Mutating a minibinder against an Activator of Hsp90 ATPase homologue

The target is the Activator of Hsp90 ATPase homologue 1/2-like C-terminal domain-containing protein from Bacillales.

Target sequence: MKKPTFVYPIYIATTPEKLWEALTSGEVTKKYHFGCQVQSDWQEGSIVKYLLEDGRITDHGNVLKCEPLHLLSFTWNMTGDETPREHPTRVTFVLQPMDDSTVKLTLKHEDLVETDFVYDDNTFEGLNNGWPAILSNLKSLLETGRTLPPISVDWDN

Starting binder, our first template: SGKTYTVTFKGKKHYVYLTKDGKLYAGGPKPVDIKPLPKDDDLNDPEFREKLKAKLREVLRKFPQFRDIDDDFEIEIR

Predicted starting complex, target first:
Amino acid sequence: MKKPTFVYPIYIATTPEKLWEALTSGEVTKKYHFGCQVQSDWQEGSIVKYLLEDGRITDHGNVLKCEPLHLLSFTWNMTGDETPREHPTRVTFVLQPMDDSTVKLTLKHEDLVETDFVYDDNTFEGLNNGWPAILSNLKSLLETGRTLPPISVDWDN
Amino acid sequence: SGKTYTVTFKGKKHYVYLTKDGKLYAGGPKPVDIKPLPKDDDLNDPEFREKLKAKLREVLRKFPQFRDIDDDFEIEIR
């Protein structure tokens, strides 16, 4: 059977440089990605970690491909995920400049299973709900300088 | 407006991006400034390519993955 894929394109009033920084800098990801700071050397094979301020690792993987300002891909393992999988899932960001002030950002998350999706219109759980919320926050941050306060997670409950 | 280069060093392929205003990205969020490039950017000109390679070698050494870079790396432009 083919494994599910989640694909989510958005358009952001930004530059490829600012968007690349937002995807690769933990100082920026902590603002829009549920408080998680990304940490990586961003070289093929390097470890990628998403960390809370207290040091807990929420997700981790390895860089699959890094084409600066154009494409970033890495494997994705959620801490505490006990879902049977043949291999880690894959996250890919593609940056496509549309004009001098607009970038199309496409998120693909591949090698998923059906239980990675949550069909509930009032949750950030499930990759199909979490990613759009994160990306909406990212878009707001880059366009206005502010994130969207309701898009948050309490990691202690 | 900018250009992607493929740098092969010790058998490993790396992608780097040089912006038109002289910023070199080699993976992470932070670019490194590169000195002004020669005005002649004709990549079919052997003299221009050697100047570019020399500048890239100097700047690439500022990145950890290229700290030991020397004369035996290869550059391809996409």

Every structure and binding effect described here is predicted by computation, not measured.

Design 1. Q: Y15, on the binder's second strand, rests against target K65 and E67. Can Y15K be regarded as beneficial for engaging the target? A: No, it is predicted to be detrimental, and the template stays. The lysine only grazes target C66 and P68. It probably gives up useful nonpolar contact, and its charge may sit poorly near target K65.

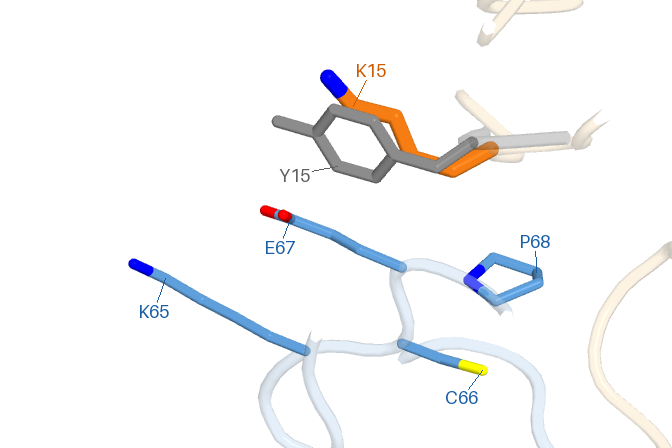
Y15K beside target K65, C66, E67 and P68, with the old side chain gray, the new one orange and target residues blue. Each close-up shows one of several predicted models, with close polar atoms joined by dashes; a bond that most other predictions lack is treated as absent in the text.

Design 2. Q: P29, in a binder loop, nestles against target E21, T24 and S25. Could P29V cost the binder some of its grip? A: Yes, the predicted grip loosens greatly. No reliable bound arrangement emerges. Valine is nonpolar and similar in size, so what is missing may be proline's ring, which restrains the backbone.

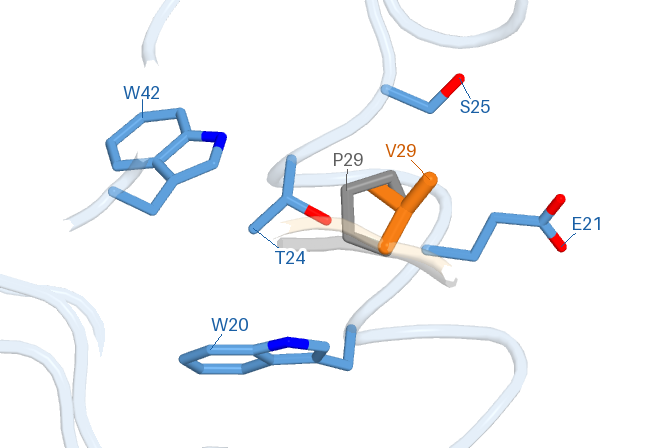
P29V with target W20, E21, T24, S25 and W42.

Design 3. Q: In the same loop, the backbone of G28 hydrogen-bonds to target W20. Would you rate G28V as positive, negative or null for affinity? A: Strongly negative, by prediction. The binder shifts and the bond disappears, leaving valine to skim target W20, D41 and W42. The loop probably needs glycine's small size or backbone freedom to approach closely.

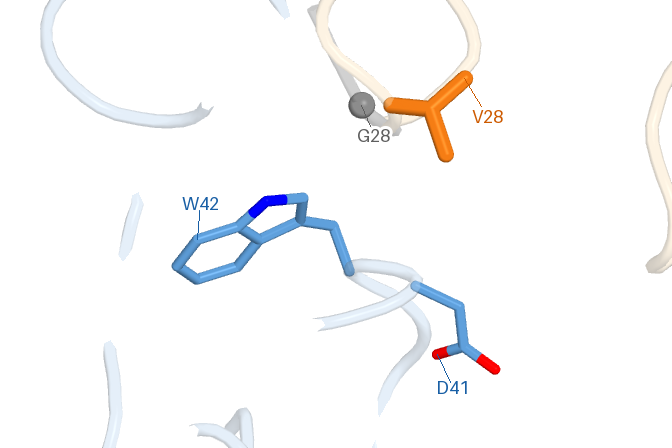
G28V with target D41 and W42.

Design 4. Q: Return to binder P29 and its contacts with target E21, T24 and S25. Can P29T be considered beneficial for binding? A: No, it is computed to be highly detrimental. The binder cannot be placed with confidence. A hydroxyl might seem suited to these polar neighbours, but threonine branches near the backbone like valine and may distort the loop similarly.

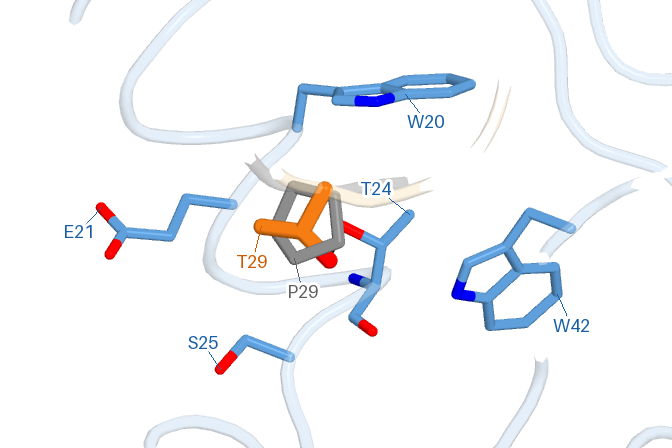
P29T with target W20, E21, T24, S25 and W42.

Design 5. Q: Y25, on the binder's third strand, lies against target E17, W20, P68 and L69. Could Y25I weaken the binder's hold? A: Yes, the modelled hold is far weaker. There is no dependable complex to inspect. Isoleucine is hydrophobic but shorter, and presumably cannot cover this largely nonpolar patch as a broad, flat ring does.

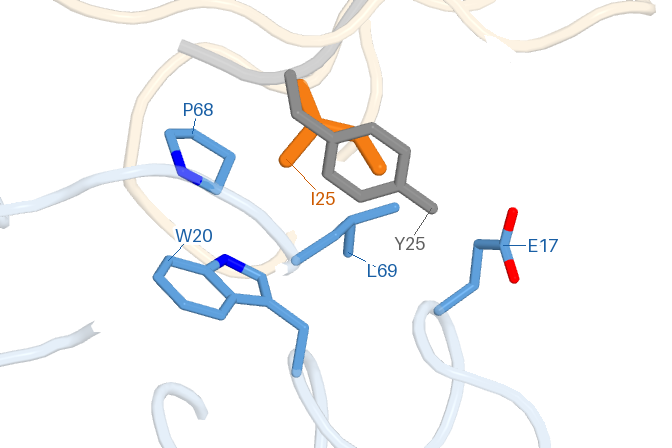
Y25I with target E17, W20, P68 and L69.

Design 6. Q: Y25R puts a long, positive side chain where that tyrosine meets target E17, W20, P68 and L69. Is it positive, negative or null for affinity? A: The prediction is heavily negative. No convincing binding position is found. Arginine could in principle pair with target E17, but is probably a poor partner for the nonpolar remainder of the patch.

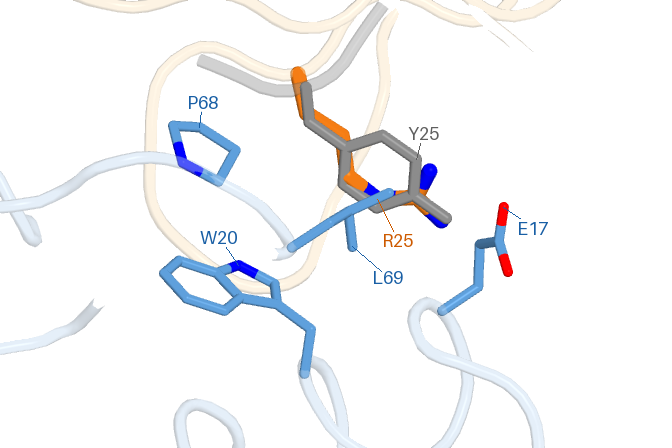
Y25R with target E17, W20, P68 and L69.

Design 7. Q: Y15F removes the hydroxyl from the binder tyrosine lying against target K65 and E67. Can it be regarded as beneficial for engagement? A: No, it is predicted to be essentially inconsequential, so the template keeps tyrosine. Phenylalanine contacts target K65, C66 and E67. The hydroxyl appears dispensable, perhaps because even charged neighbours offer carbon chains for a ring to lean on.

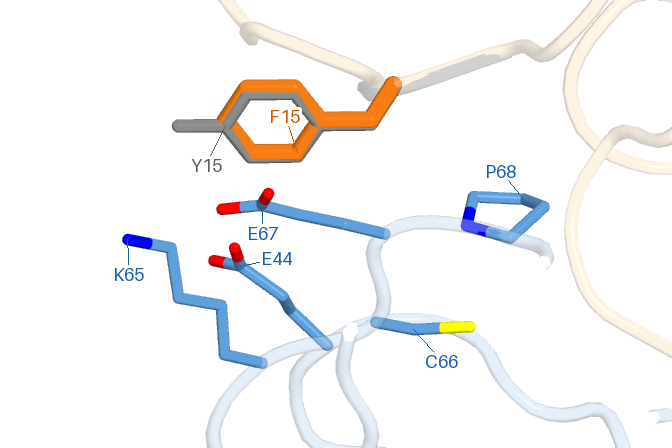
Y15F with target E44, K65, C66, E67 and P68.

Design 8. Q: T19, on the binder's second strand, only brushes target E17 and L69. Could T19V cost some grip? A: Yes, the computed grip loosens. Valine makes the same faint contacts, so these do not explain the result. Exchanging a hydroxyl for a methyl group may affect the binder's own structure.

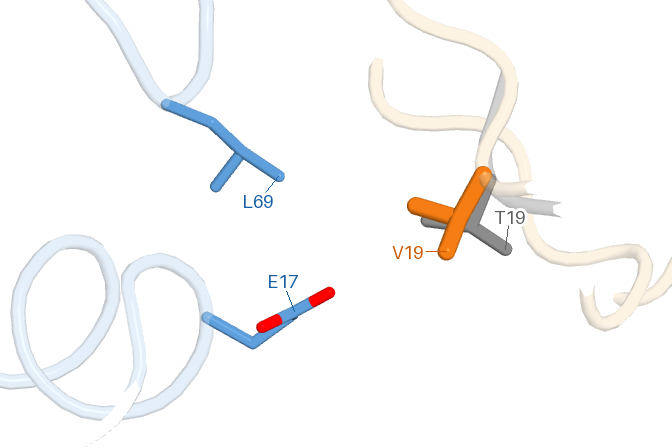
T19V with target E17 and L69.

Design 9. Q: Binder loop residue G27 hydrogen-bonds through its backbone to target W20. How would you rate G27S for affinity: positive, negative or null? A: Negative, the prediction says. Serine instead bonds to the backbone of target D41 and leans on target W42, while binder A26 loses its backbone bond to target Q43. The new contacts apparently fail to repay the disturbance to the loop.

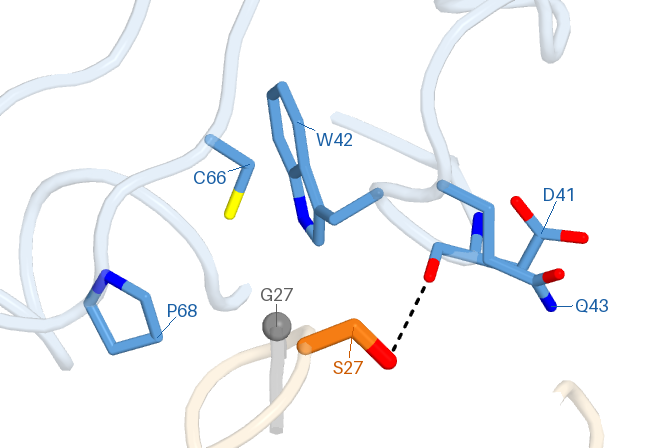
G27S with target D41, W42, Q43, C66 and P68.

Design 10. Q: P29G removes the binder ring that meets target E21, T24 and S25. Can it be called beneficial for engagement? A: No, it is modelled as detrimental, though less so than valine or threonine. Glycine makes a backbone hydrogen bond to target T24, but binder Y17 loses its packing with target P68, binder Y25 its packing with target W20, and binder A26 its bond to target Q43. A more flexible loop may unsettle the wider interface.

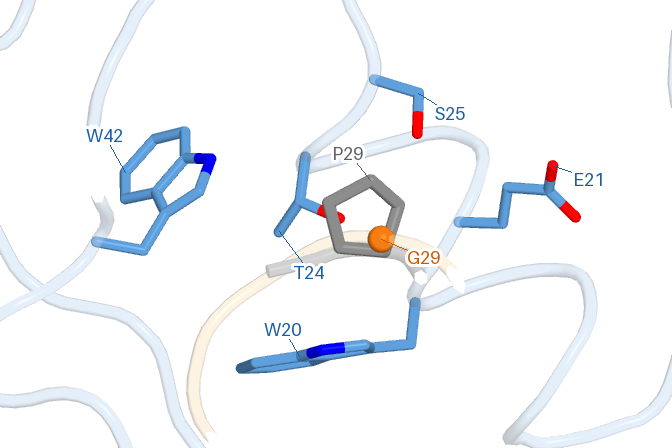
P29G with target W20, E21, T24, S25 and W42.

Design 11. Q: Y25S keeps a hydroxyl but removes the binder ring lying on target E17, W20, P68 and L69. Could it cost the binder some grip? A: Yes, the predicted grip slackens severely. No trustworthy complex results. Serine is probably much too short and polar to fill the space tyrosine leaves.

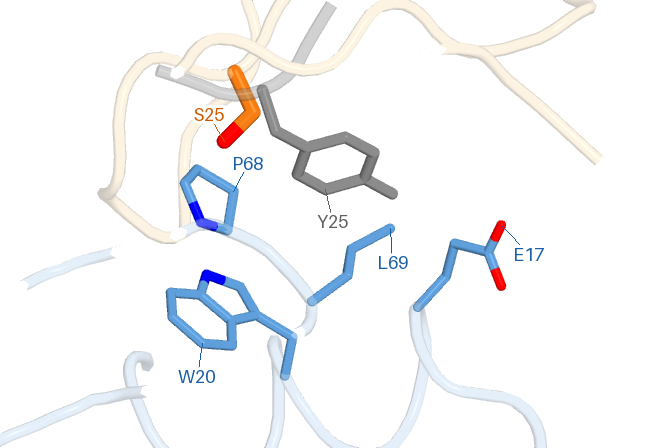
Y25S with target E17, W20, P68 and L69.

Design 12. Q: Y25V offers the same target patch, E17, W20, P68 and L69, a compact hydrophobic group in place of tyrosine. Positive, negative or null for affinity? A: Strongly negative, as computed. The binder's placement is again uncertain. Together with isoleucine, this suggests that hydrophobicity is insufficient without the ring's reach and shape.

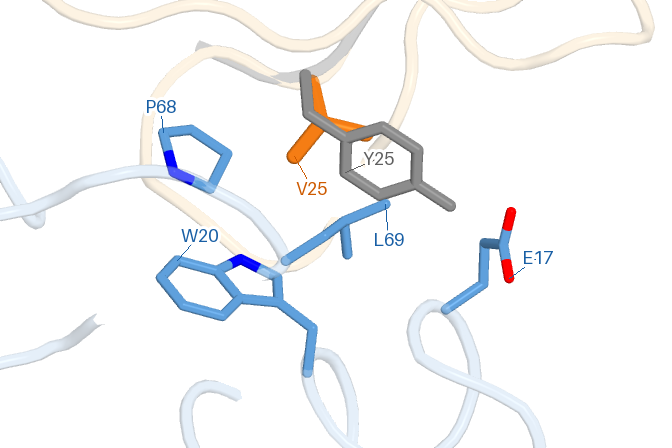
Y25V with target E17, W20, P68 and L69.

Design 13. Q: Now make that exchange at binder Y15, which rests on target K65 and E67. Can Y15V be regarded as beneficial for binding? A: No, it is expected to make little difference, and the template is unchanged. Valine sits against target E67 and P68. With phenylalanine tolerated and lysine disfavored, this position seems to need uncharged packing, with or without a ring.

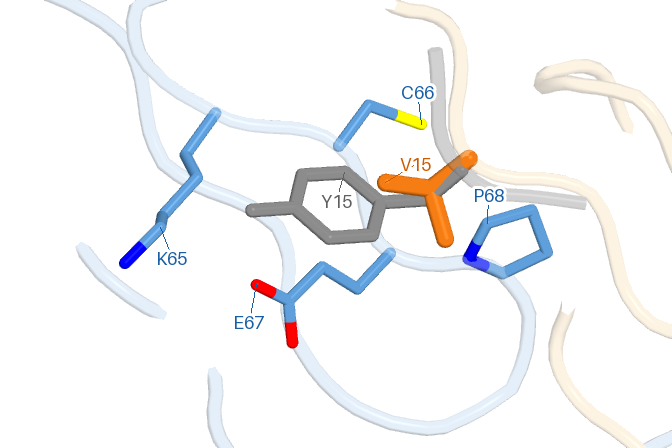
Y15V with target K65, C66, E67 and P68.

Design 14. Q: H14, on the binder's second strand, makes only glancing contact with target Q43. Could H14Q cost some grip? A: No, the predicted grip tightens, and this design becomes the template. Glutamine lies against target Q43 and hydrogen-bonds to the backbone of target E44. The binder shifts, and its Q65 loses packing with target Q43. The flexible amide probably reaches a backbone partner that histidine's rigid ring cannot.

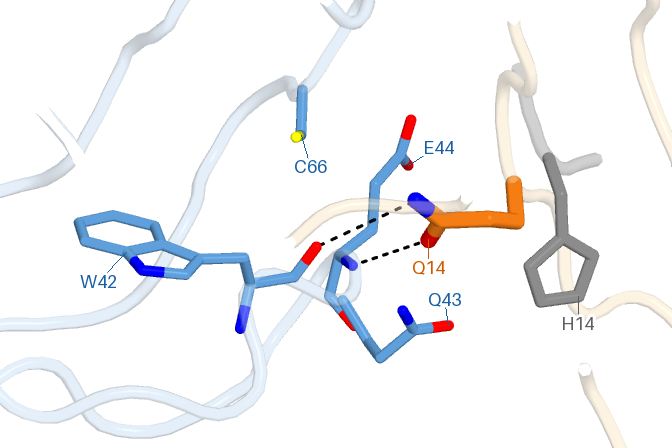
H14Q with target W42, Q43, E44 and C66.

Design 15. Q: In this template, binder G27 lightly contacts target W20, T24, W42, Q43, C66 and P68. Do you rate G27V as positive, negative or null for affinity? A: The modelled effect is sharply negative. No credible bound position appears. Glycine is closely surrounded, and valine's faring worse than serine suggests there is little room for any side chain.

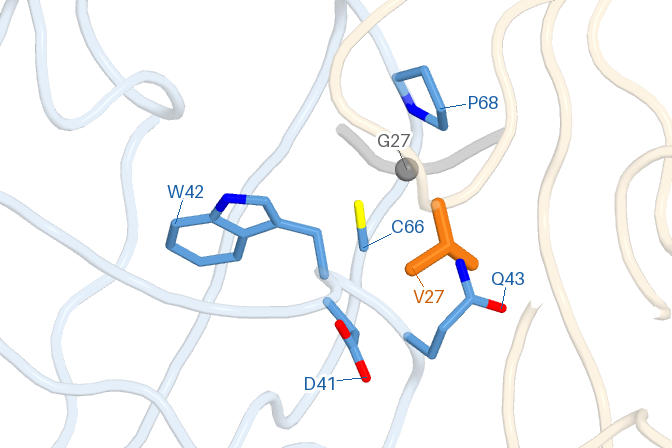
G27V laid onto the template's pose, with target D41, W42, Q43, C66 and P68.

Design 16. Q: K13, on the binder's second strand, just reaches target E44. Can K13D be considered beneficial for engagement? A: No, it is predicted to be very detrimental. The binder moves to another surface, where its D13 grazes target E125, its F48 meets target W155, and its F63 meets target F124 and I151. Repulsion between aspartate and target E44 plausibly disfavors the original site.

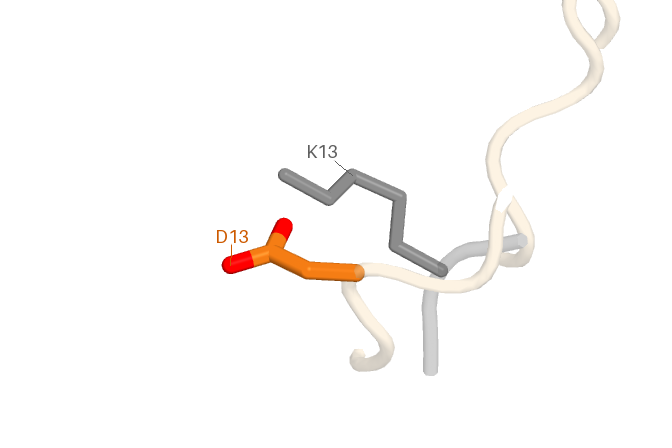
K13D, with the template binder laid onto the mutant's pose.

Design 17. Q: K13R exchanges that same binder lysine, at the fringe of target E44, for arginine. Could it cost the binder some of its hold? A: No, the computed hold tightens, and K13R joins H14Q in the template. The binder shifts, and arginine forms a salt bridge with target E44. Its longer reach and broad charged tip probably complete a pairing that lysine only approaches and aspartate would oppose.

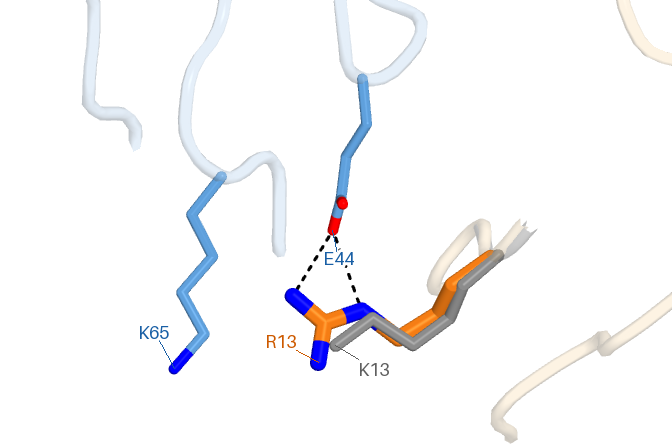
K13R with target E44 and K65.

Design 18. Q: Binder P29 still rests on target E21, T24 and S25. Is P29K positive, negative or null for affinity? A: Strongly negative, by prediction, so proline stays. The complex is too uncertain to read contacts from. Any attraction to target E21 seems unable to replace proline's shape and backbone restraint.

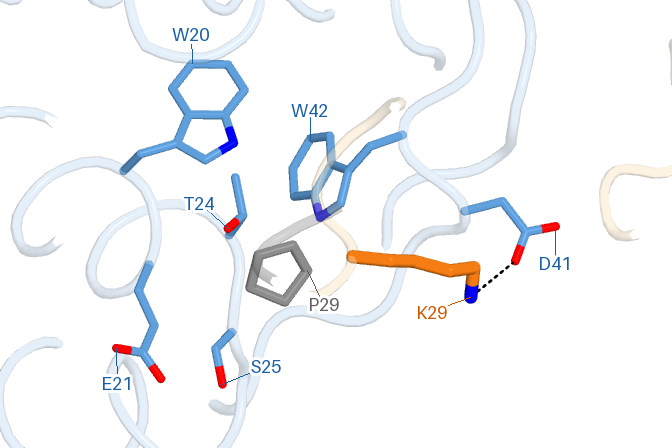
P29K with target W20, E21, T24, S25, D41 and W42.

The best design overall is K13R/H14Q, which is predicted to improve on the starting binder and has a confidently modelled interface.

Final sequence: SGKTYTVTFKGKRQYVYLTKDGKLYAGGPKPVDIKPLPKDDDLNDPEFREKLKAKLREVLRKFPQFRDIDDDFEIEIR

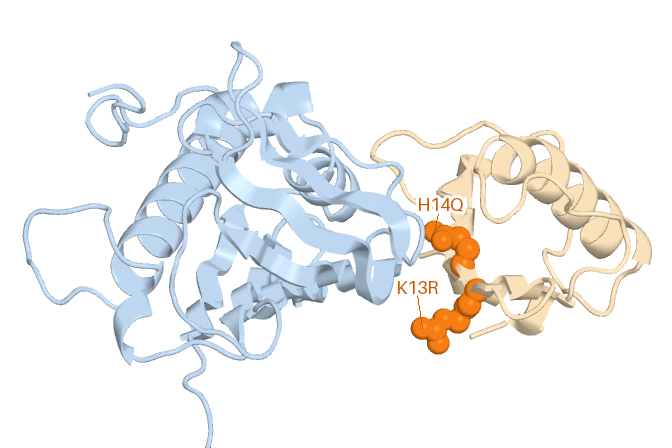
The final complex, with the target pale blue, the binder pale orange and the K13R/H14Q side chains as orange spheres.

What, then, does this target want from a binder? The predictions favor tyrosine at binder position 25, spread across target E17, W20, P68 and L69, followed by a loop that keeps G27, G28 and P29. That loop offers backbone hydrogen bonds from A26 to target Q43 and from G28 to target W20, and sets its proline against target E21, T24 and S25.

On the binder's second strand, they favor arginine at 13 to pair with target E44, and glutamine at 14, which in the final complex bonds to the backbones of target W42 and E44. Binder position 15 accepts tyrosine, phenylalanine or valine, while 19 does better with threonine than valine. Other final contacts are untested by mutation: binder Y17 with target L69 and H70, binder F63 with target D41 and Q43, binder Q65 once more with target Q43, and binder R78, which forms a salt bridge with target E67 while lying near the like charge of target K65.

The predictions argue against aspartate at binder position 13, lysine at 15, small, aliphatic or positively charged replacements at 25, added side chains at 27 or 28, and giving up proline at 29.